# Mutations in a minibinder against a PARP catalytic domain

A tyrosine near the end of a helix, preceded by a leucine and an isoleucine, marked the binding site on the PARP catalytic domain-containing protein from Companilactobacillus. Every structure and every change in binding described here was predicted computationally rather than measured.

Target sequence: MKIKIYHGTTISKAKSIIGDGNFIFEDRPDHWLGRGIYFFVNDYDAAVWWANQRYSSDKKAVIEYELEIAEDDLLDLDTLTGMRAFNEFMIKNKDSFTTRINISNFSDRNIQLELRSSWLQLYYIYNDIKYSIFTFPTPLIDGYQSIVDLGLRVQERQIVVVDLSIINLDKIKIHFV

Starting binder sequence: SEEELKIKKELIKQIEEVADEDVPLSPKMERIVRKVKRMEPTLIYESVSFLELVLNMLKKFKQ

Co-folded model of the target and the binder:
């Protein structure tokens, strides 16, 4: 299965990626799916929106890539099969004596992010996962009250690429915003 | 932090010690241990929580 993935960034960062061959990981508090490079799945406009929110004072770009999905390389958390596999992995490997695992305050967002990121990174290494998919609620709700009033949600399907060796830099397309 | 780095270094040391025990590692456990061994102490990006999970998984595997 082929999908198009889009990364919102600046022109200078996009040129650095092409010129140096490096996607530089940024430490961010919003590493929802663990450490990696985050793209929007089949949604160019979401990547433009992200670039405008994140880099408001810079000239912006969107990186486009066509990714061939291999099922053995993928953790799809938007499916029951993927979510079940991850849940079973955590159950089998949980240690009741670990103080961080026993922290009961999952309403603390920083603790939740740290634990989720740690479990997912362990899963990716253990199973040799190259990319993971999950759909998140979008902060675009402020223009879409009519949508929300109907019980719908504006959502952002994202893919994290954890093994950058699968990206062929010669096939990247850059869109100037 | 200096305290967090000290904790990470101790966890890495314990992971290496358990990994060297007589029970052979599976290919999957070997990948995890190899990742930890390649970490540079002053540039450890993985959280304390990740290293604790690795240590606990490895201890359980060696039981």
């Amino acid at each position: 299965m082929k999908i198009k993935i889009y990364h919102g960034t600046t022109i200078s960062k996009a040129k650095s990626i092409i010129g140096d061959g490096n996607f530089i990981f940024e430490d961010r508090p919003d590493h929802w799916l663990g450490r990696g490079i985050y793209f929007f799945v089949n949604d160019y406009d979401a990547a433009v929106w992200w670039a405008n929110q994140r880099y408001s004072s810079d000239k912006k770009a969107v990186i486009e890539y066509e990714l061939e999905i291999a099922e053995d390389d993928l953790l799809d958390l938007d499916t029951l099969t993927g979510m079940r596999a991850f849940n079973e992995f955590m159950i089998k490997n949980k240690d009741s004596f670990t103080t961080r695992i026993n922290i009961s305050n999952f309403s603390d967002r920083n603790i939740q992010l740290e634990l989720r990121s740690s479990w997912l990174q362990l899963y990716y290494i253990y199973n040799d996962i190259k990319y993971s998919i999950f759909t998140f609620p979008t902060p675009l709700i402020d223009g879409y009250q009519s949508i929300v009033d109907l019980g719908l949600r504006v959502q952002e399907r994202q893919i994290v690429v954890v093994d950058l060796s699968i990206i062929n830099l010669d096939k990247i397309k850059i869109h100037f915003v | 932090s200096e305290e967090e780095l000290k904790i990470k270094k101790e966890l890495i040391k314990q992971i290496e010690e358990v990994a060297d025990e007589d029970v052979p590692l599976s290919p999957k456990m070997e990948r995890i241990v190899r990742k930890v061994k390649r970490m540079e102490p002053t540039l450890i990006y993985e959280s304390v929580s990740f290293l604790e999970l690795v240590l606990n998984m490895l201890k359980k595997f060696k039981q």

The 63-residue binder laid its second and third helices against the target helix running from Glu114 to that tyrosine, Tyr126. Each candidate was made from the running best and compared with it.

## K28M

K28M was predicted to weaken binding greatly. Lys28, in the binder's second helix, had rested against the target's Tyr126, whereas the methionine candidate could not be placed reliably. Methionine is similarly long and flexible, which suggested that the charged amine mattered.

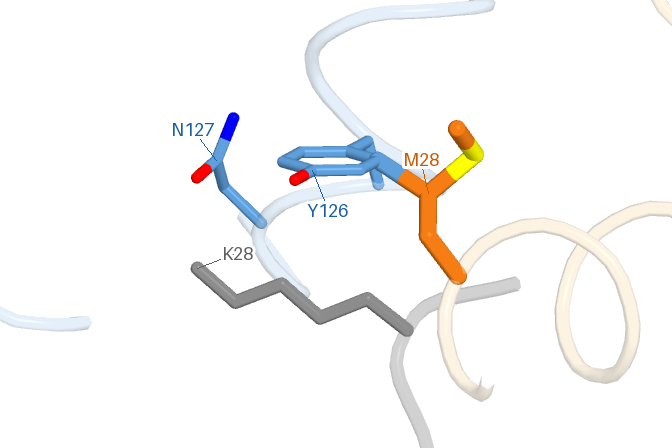
K28M is shown near the target's Tyr126 and Asn127, with the old side chain gray, the new one orange and target residues blue. These views use one predicted model apiece and draw its polar contacts as dashes; the text follows the consensus of the predictions, so the two can differ.

## R31N/K35Q/F50M/M57L

Predicted affinity decreased with R31N/K35Q/F50M/M57L. In the binder's second helix, Arg31 had hydrogen-bonded to the backbone of target Ile125 and Tyr126, and Lys35 had touched Ile125. In its third, Phe50 and Met57 had covered a largely nonpolar surface around target Leu122. No dependable complex emerged, and the loss could not be assigned to any one mutation.

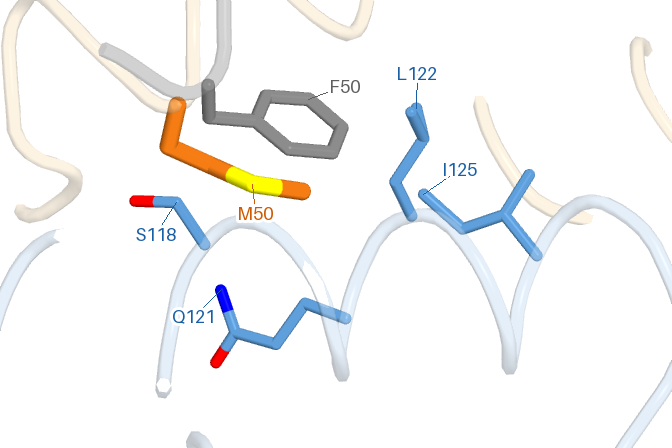
F50M is shown with the target's Ser118, Gln121, Leu122 and Ile125.

## E52L

E52L was predicted to strengthen binding, and this candidate became the running best. Glu52, in the binder's third helix, had formed a salt bridge with target Arg100. Leucine made no persistent contact, and the hydrogen bond from binder Glu46 to target Gln121 also disappeared. These losses did not explain the gain, although they showed the salt bridge to be dispensable in the model.

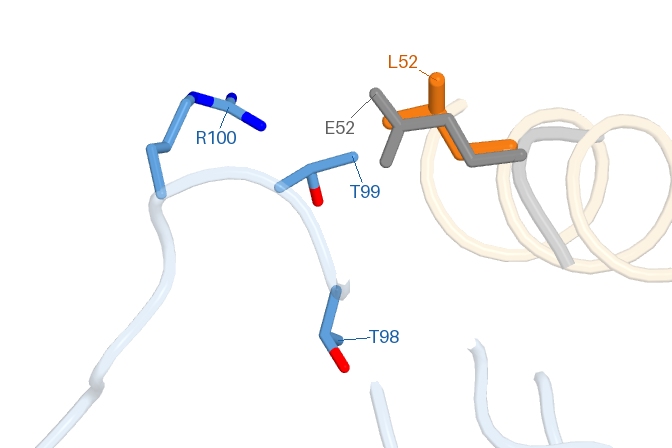
E52L is shown beside the target's Thr98, Thr99 and Arg100.

## L52K

L52K left predicted affinity essentially unchanged and was not retained. Neither leucine nor lysine engaged the target consistently, which may explain why the binder tolerated such different chemistry here.

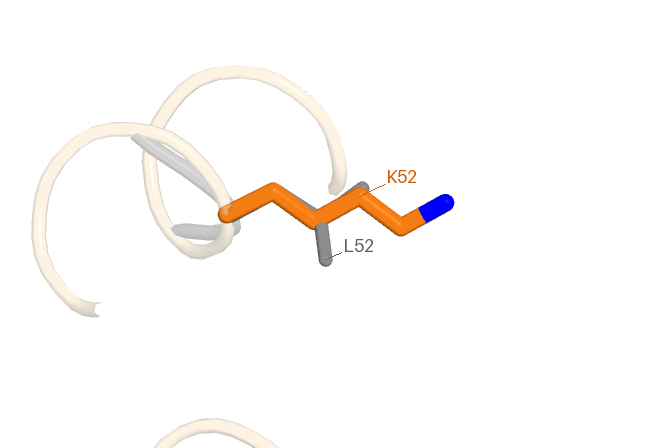
L52K is shown with no target residue close enough to be drawn.

## K28H

With K28H, predicted affinity fell sharply. In the running best, binder Lys28 both lay against target Tyr126 and hydrogen-bonded to Asn127; with histidine, the binding mode was uncertain. Histidine is shorter and usually neutral, so, like methionine, it probably could not substitute for an amine on a long side chain.

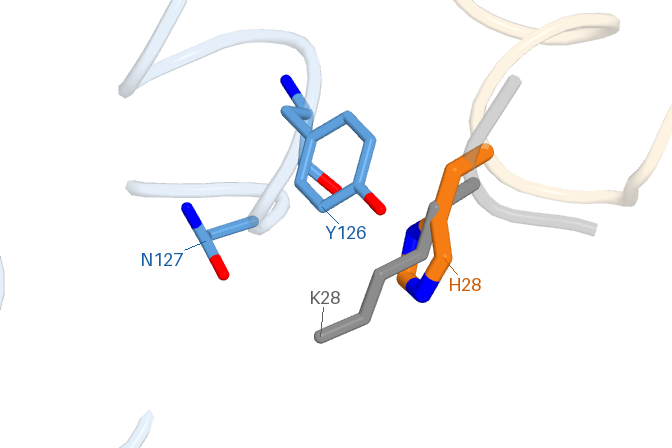
K28H is shown with the target's Tyr126 and Asn127.

## I32F

Predicted affinity increased with I32F, which was carried forward. Phenylalanine, in the binder's second helix, met the same target residues as isoleucine had: Leu122, Ile125 and Tyr126. Around it, binder Arg31 exchanged its backbone hydrogen bonds for a salt bridge with target Asp128, while binder Lys35 gained a salt bridge to Asp128 and a hydrogen bond to the Ile125 backbone. The larger ring may have helped by repositioning these neighbours.

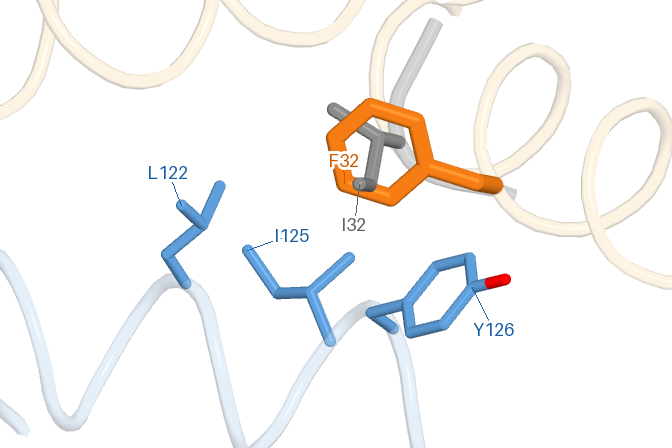
I32F is shown against the target's Leu122, Ile125 and Tyr126.

## S47N

S47N made no appreciable difference to predicted binding, so serine remained. In the loop before the binder's third helix, both small polar residues touched target Glu114 and hydrogen-bonded to Ser118.

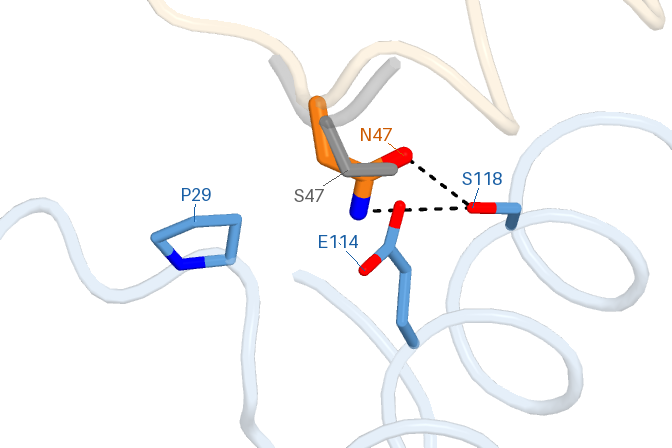
S47N is shown with the target's Pro29, Glu114 and Ser118.

## S49T

Predicted affinity held steady with S49T, and the running best stood. Near the start of the binder's third helix, threonine preserved serine's side-chain hydrogen bond to target Glu114, as expected of another hydroxyl. It lost a backbone hydrogen bond to that residue but added packing against target Ser118.

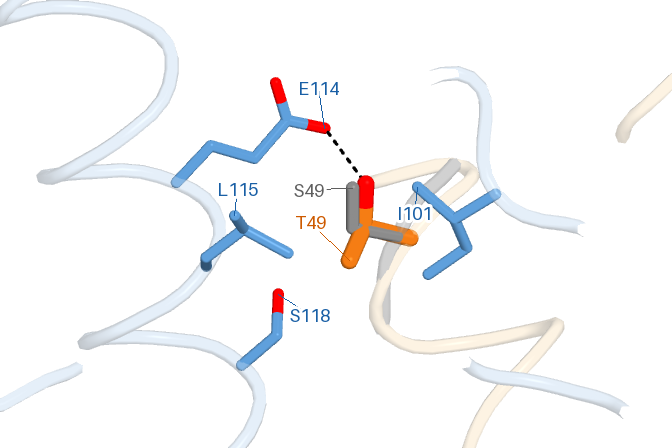
S49T is shown among the target's Ile101, Glu114, Leu115 and Ser118.

## R31K

R31K was predicted neither to strengthen nor to weaken binding, and was set aside. Lysine maintained the salt bridge with target Asp128 and also packed against it, suggesting that either long, positive side chain could serve.

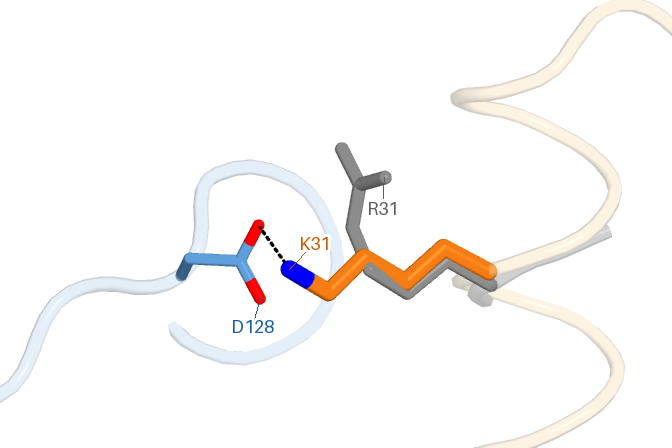
R31K is shown beside the target's Asp128.

## K28M/K35Y

K28M/K35Y brought a large decrease in predicted affinity. The binder's Lys28 had engaged target Tyr126 and Asn127, and its Lys35 had engaged Ile125 and Asp128. Without these lysines, the model found no convincing arrangement. Because K28M had already been very damaging alone, the effect of Tyr35 remained unknown.

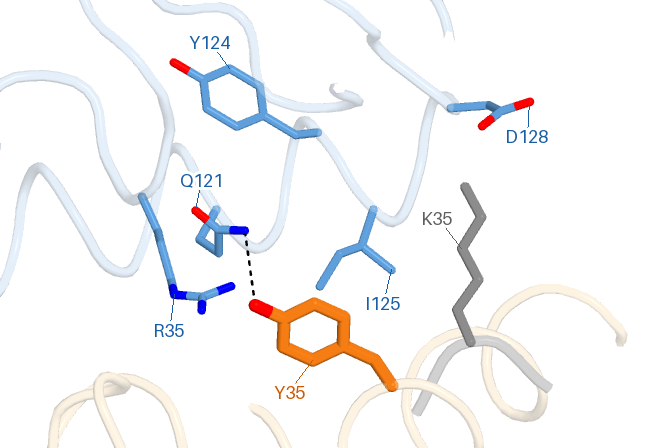
K35Y is shown with the target's Arg35, Gln121, Tyr124, Ile125 and Asp128.

## S49T/L52K

S49T/L52K was predicted to strengthen binding and became the running best. Binder Thr49 kept a hydrogen bond to target Glu114 and extended its packing to Leu115 and Ser118. Binder Lys52 lay against target Phe97, as leucine had in the preceding design. Each mutation had been neutral alone, L52K in an earlier background, so neither could be credited separately.

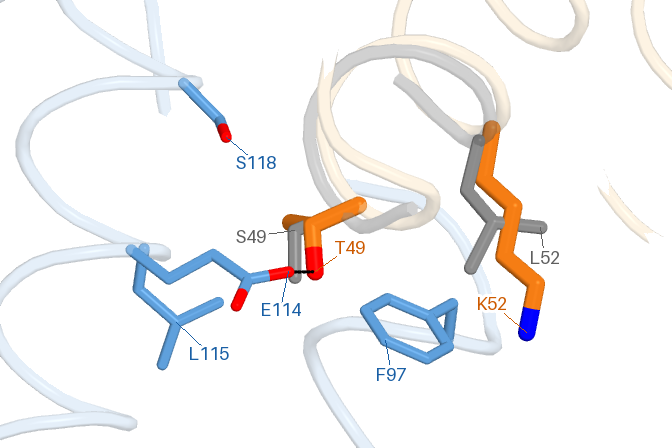
S49T/L52K is shown with the target's Phe97, Glu114, Leu115 and Ser118.

## F32I

The reversion F32I was predicted to weaken binding, and phenylalanine stayed. Isoleucine still touched target Leu122, Ile125 and Tyr126, but binder Arg31 and Lys35 lost their salt bridges to Asp128, and Arg31 returned to the target backbone. This mirrored I32F and supported an indirect role for the ring in this background.

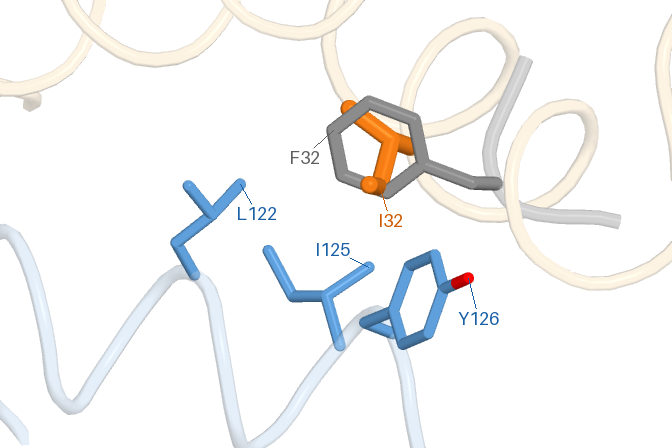
F32I is shown with the target's Leu122, Ile125 and Tyr126, the old binder laid onto the new pose.

## M29E/F32I/E40L/S47N

Predicted affinity increased with M29E/F32I/E40L/S47N, and all four mutations were kept. Binder positions 29 and 40, in the second helix, had no lasting target contact before or after. Ile32 now touched only target Tyr126, and Asn47 reproduced serine's contacts. Elsewhere, binder Lys52 reached target Ile101 and Leu53 reached Phe97, while Lys28 lost its hydrogen bond to Asn127 and Arg31 left Asp128 for the Tyr126 backbone.

Since F32I alone had been unfavourable and S47N neutral, positions 29 and 40 may have adjusted how the helices sat, but no candidate isolated them.

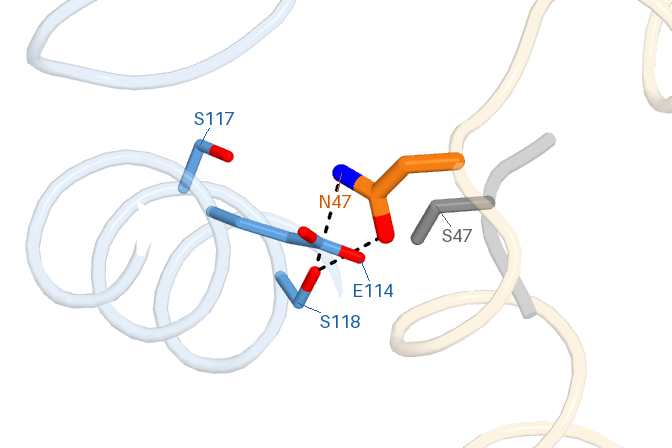
S47N is shown with the target's Glu114, Ser117 and Ser118.

## Y45F/N47A/L53R/M57V

Y45F/N47A/L53R/M57V was predicted to weaken binding severely, and yielded no trustworthy complex. Binder Tyr45 had only grazed target Arg35, but Asn47 had hydrogen-bonded to Ser118. Binder Leu53 had sat among target Phe97, Ile101, Ser118, Trp119 and Leu122, with Met57 alongside. Burying arginine in this mostly hydrophobic pocket was a plausible cause, though shortening Met57 or removing the hydrogen bond could have contributed.

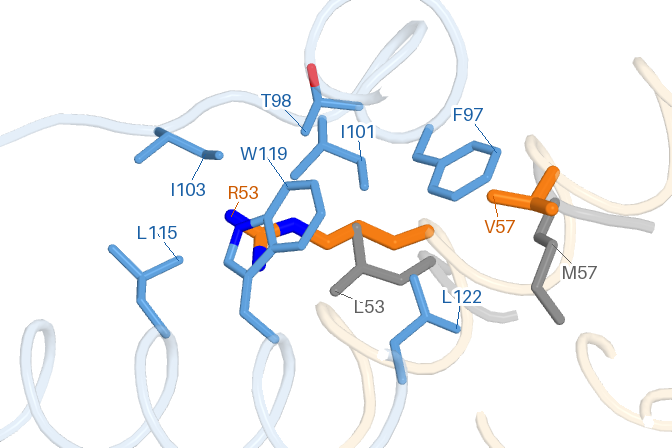
L53R/M57V is shown laid onto the earlier design's pose, near target residues including Phe97, Ile101, Trp119 and Leu122.

## F50M/K52M/L53A/F61L

Predicted affinity dropped steeply with F50M/K52M/L53A/F61L, all in the binder's third helix. Met50 no longer reached target Ile125, Met52 moved from Ile101 to Arg100, Ala53 retained only Phe97 and Leu122, and Leu61 lost Tyr126. Binder Asn56 also gave up its hydrogen bonds to the Phe97 and Thr99 backbone, gaining one to Ser96. Smaller side chains probably left the surface underfilled, though their individual effects were unresolved.

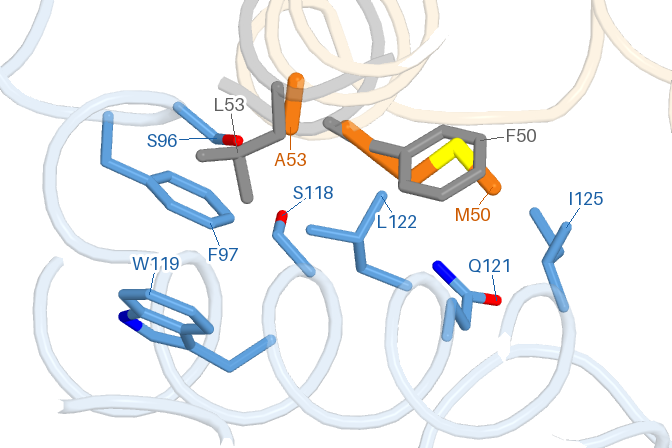
L53A and F50M are shown with target residues including Phe97, Trp119, Leu122 and Ile125.

## L53I

L53I was predicted to weaken binding and was discarded. Isoleucine kept target Leu122 and picked up Thr98, but lost Phe97, Ile101, Ser118 and Trp119. A restored salt bridge between binder Arg31 and target Asp128 did not compensate. The two side chains are isomers, so the pocket appeared sensitive to shape, with isoleucine's branch nearer the backbone fitting less well.

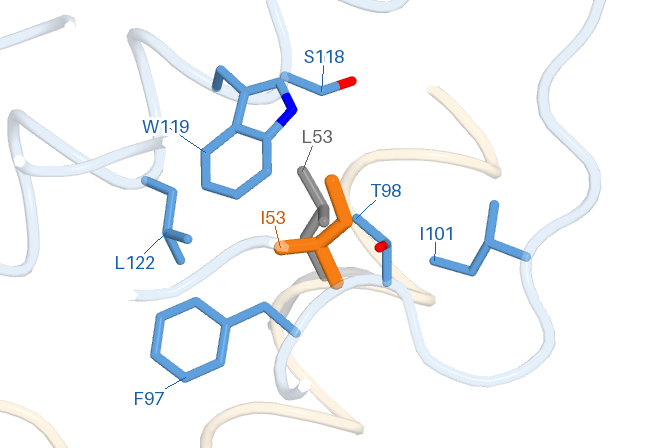
L53I is shown among the target's Phe97, Thr98, Ile101, Ser118, Trp119 and Leu122.

## The resulting design and what the predictions favoured

The best design came from M29E/F32I/E40L/S47N and differed from the start by M29E/E40L/S47N/S49T/E52K. Its interface was modelled with confidence, and its predicted affinity was much higher than the starting binder's.

Final binder sequence: SEEELKIKKELIKQIEEVADEDVPLSPKEERIVRKVKRMLPTLIYENVTFLKLVLNMLKKFKQ

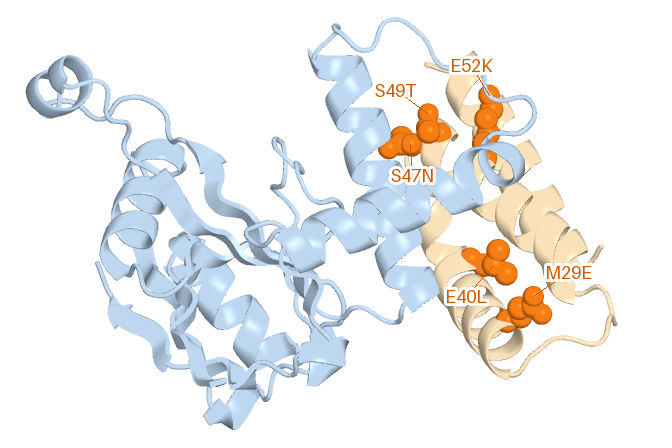
The final complex is shown with the target pale blue, the binder pale orange and side chains that differ from the start as orange spheres.

Single mutations most clearly supported two binder residues: Lys28 beside target Tyr126, and Leu53 in the pocket lined by Phe97, Ile101, Trp119 and Leu122. Binder Phe50, Met57 and Phe61 extended the hydrophobic cover towards Ile125 and Tyr126, although they were changed only in combinations. Position 32 accepted phenylalanine or isoleucine, depending on the background.

At the edges, the predictions favoured serine or asparagine at binder position 47 and a hydroxyl at 49, facing target Ser118 and Glu114. Positive residues at 31 and 35 suited Asp128 and the nearby backbone, and position 52 did better with leucine or lysine than with glutamate. The predictions argued against methionine or histidine at 28, against isoleucine at 53 and, less certainly, against shrinking or charging the hydrophobic face of the third helix.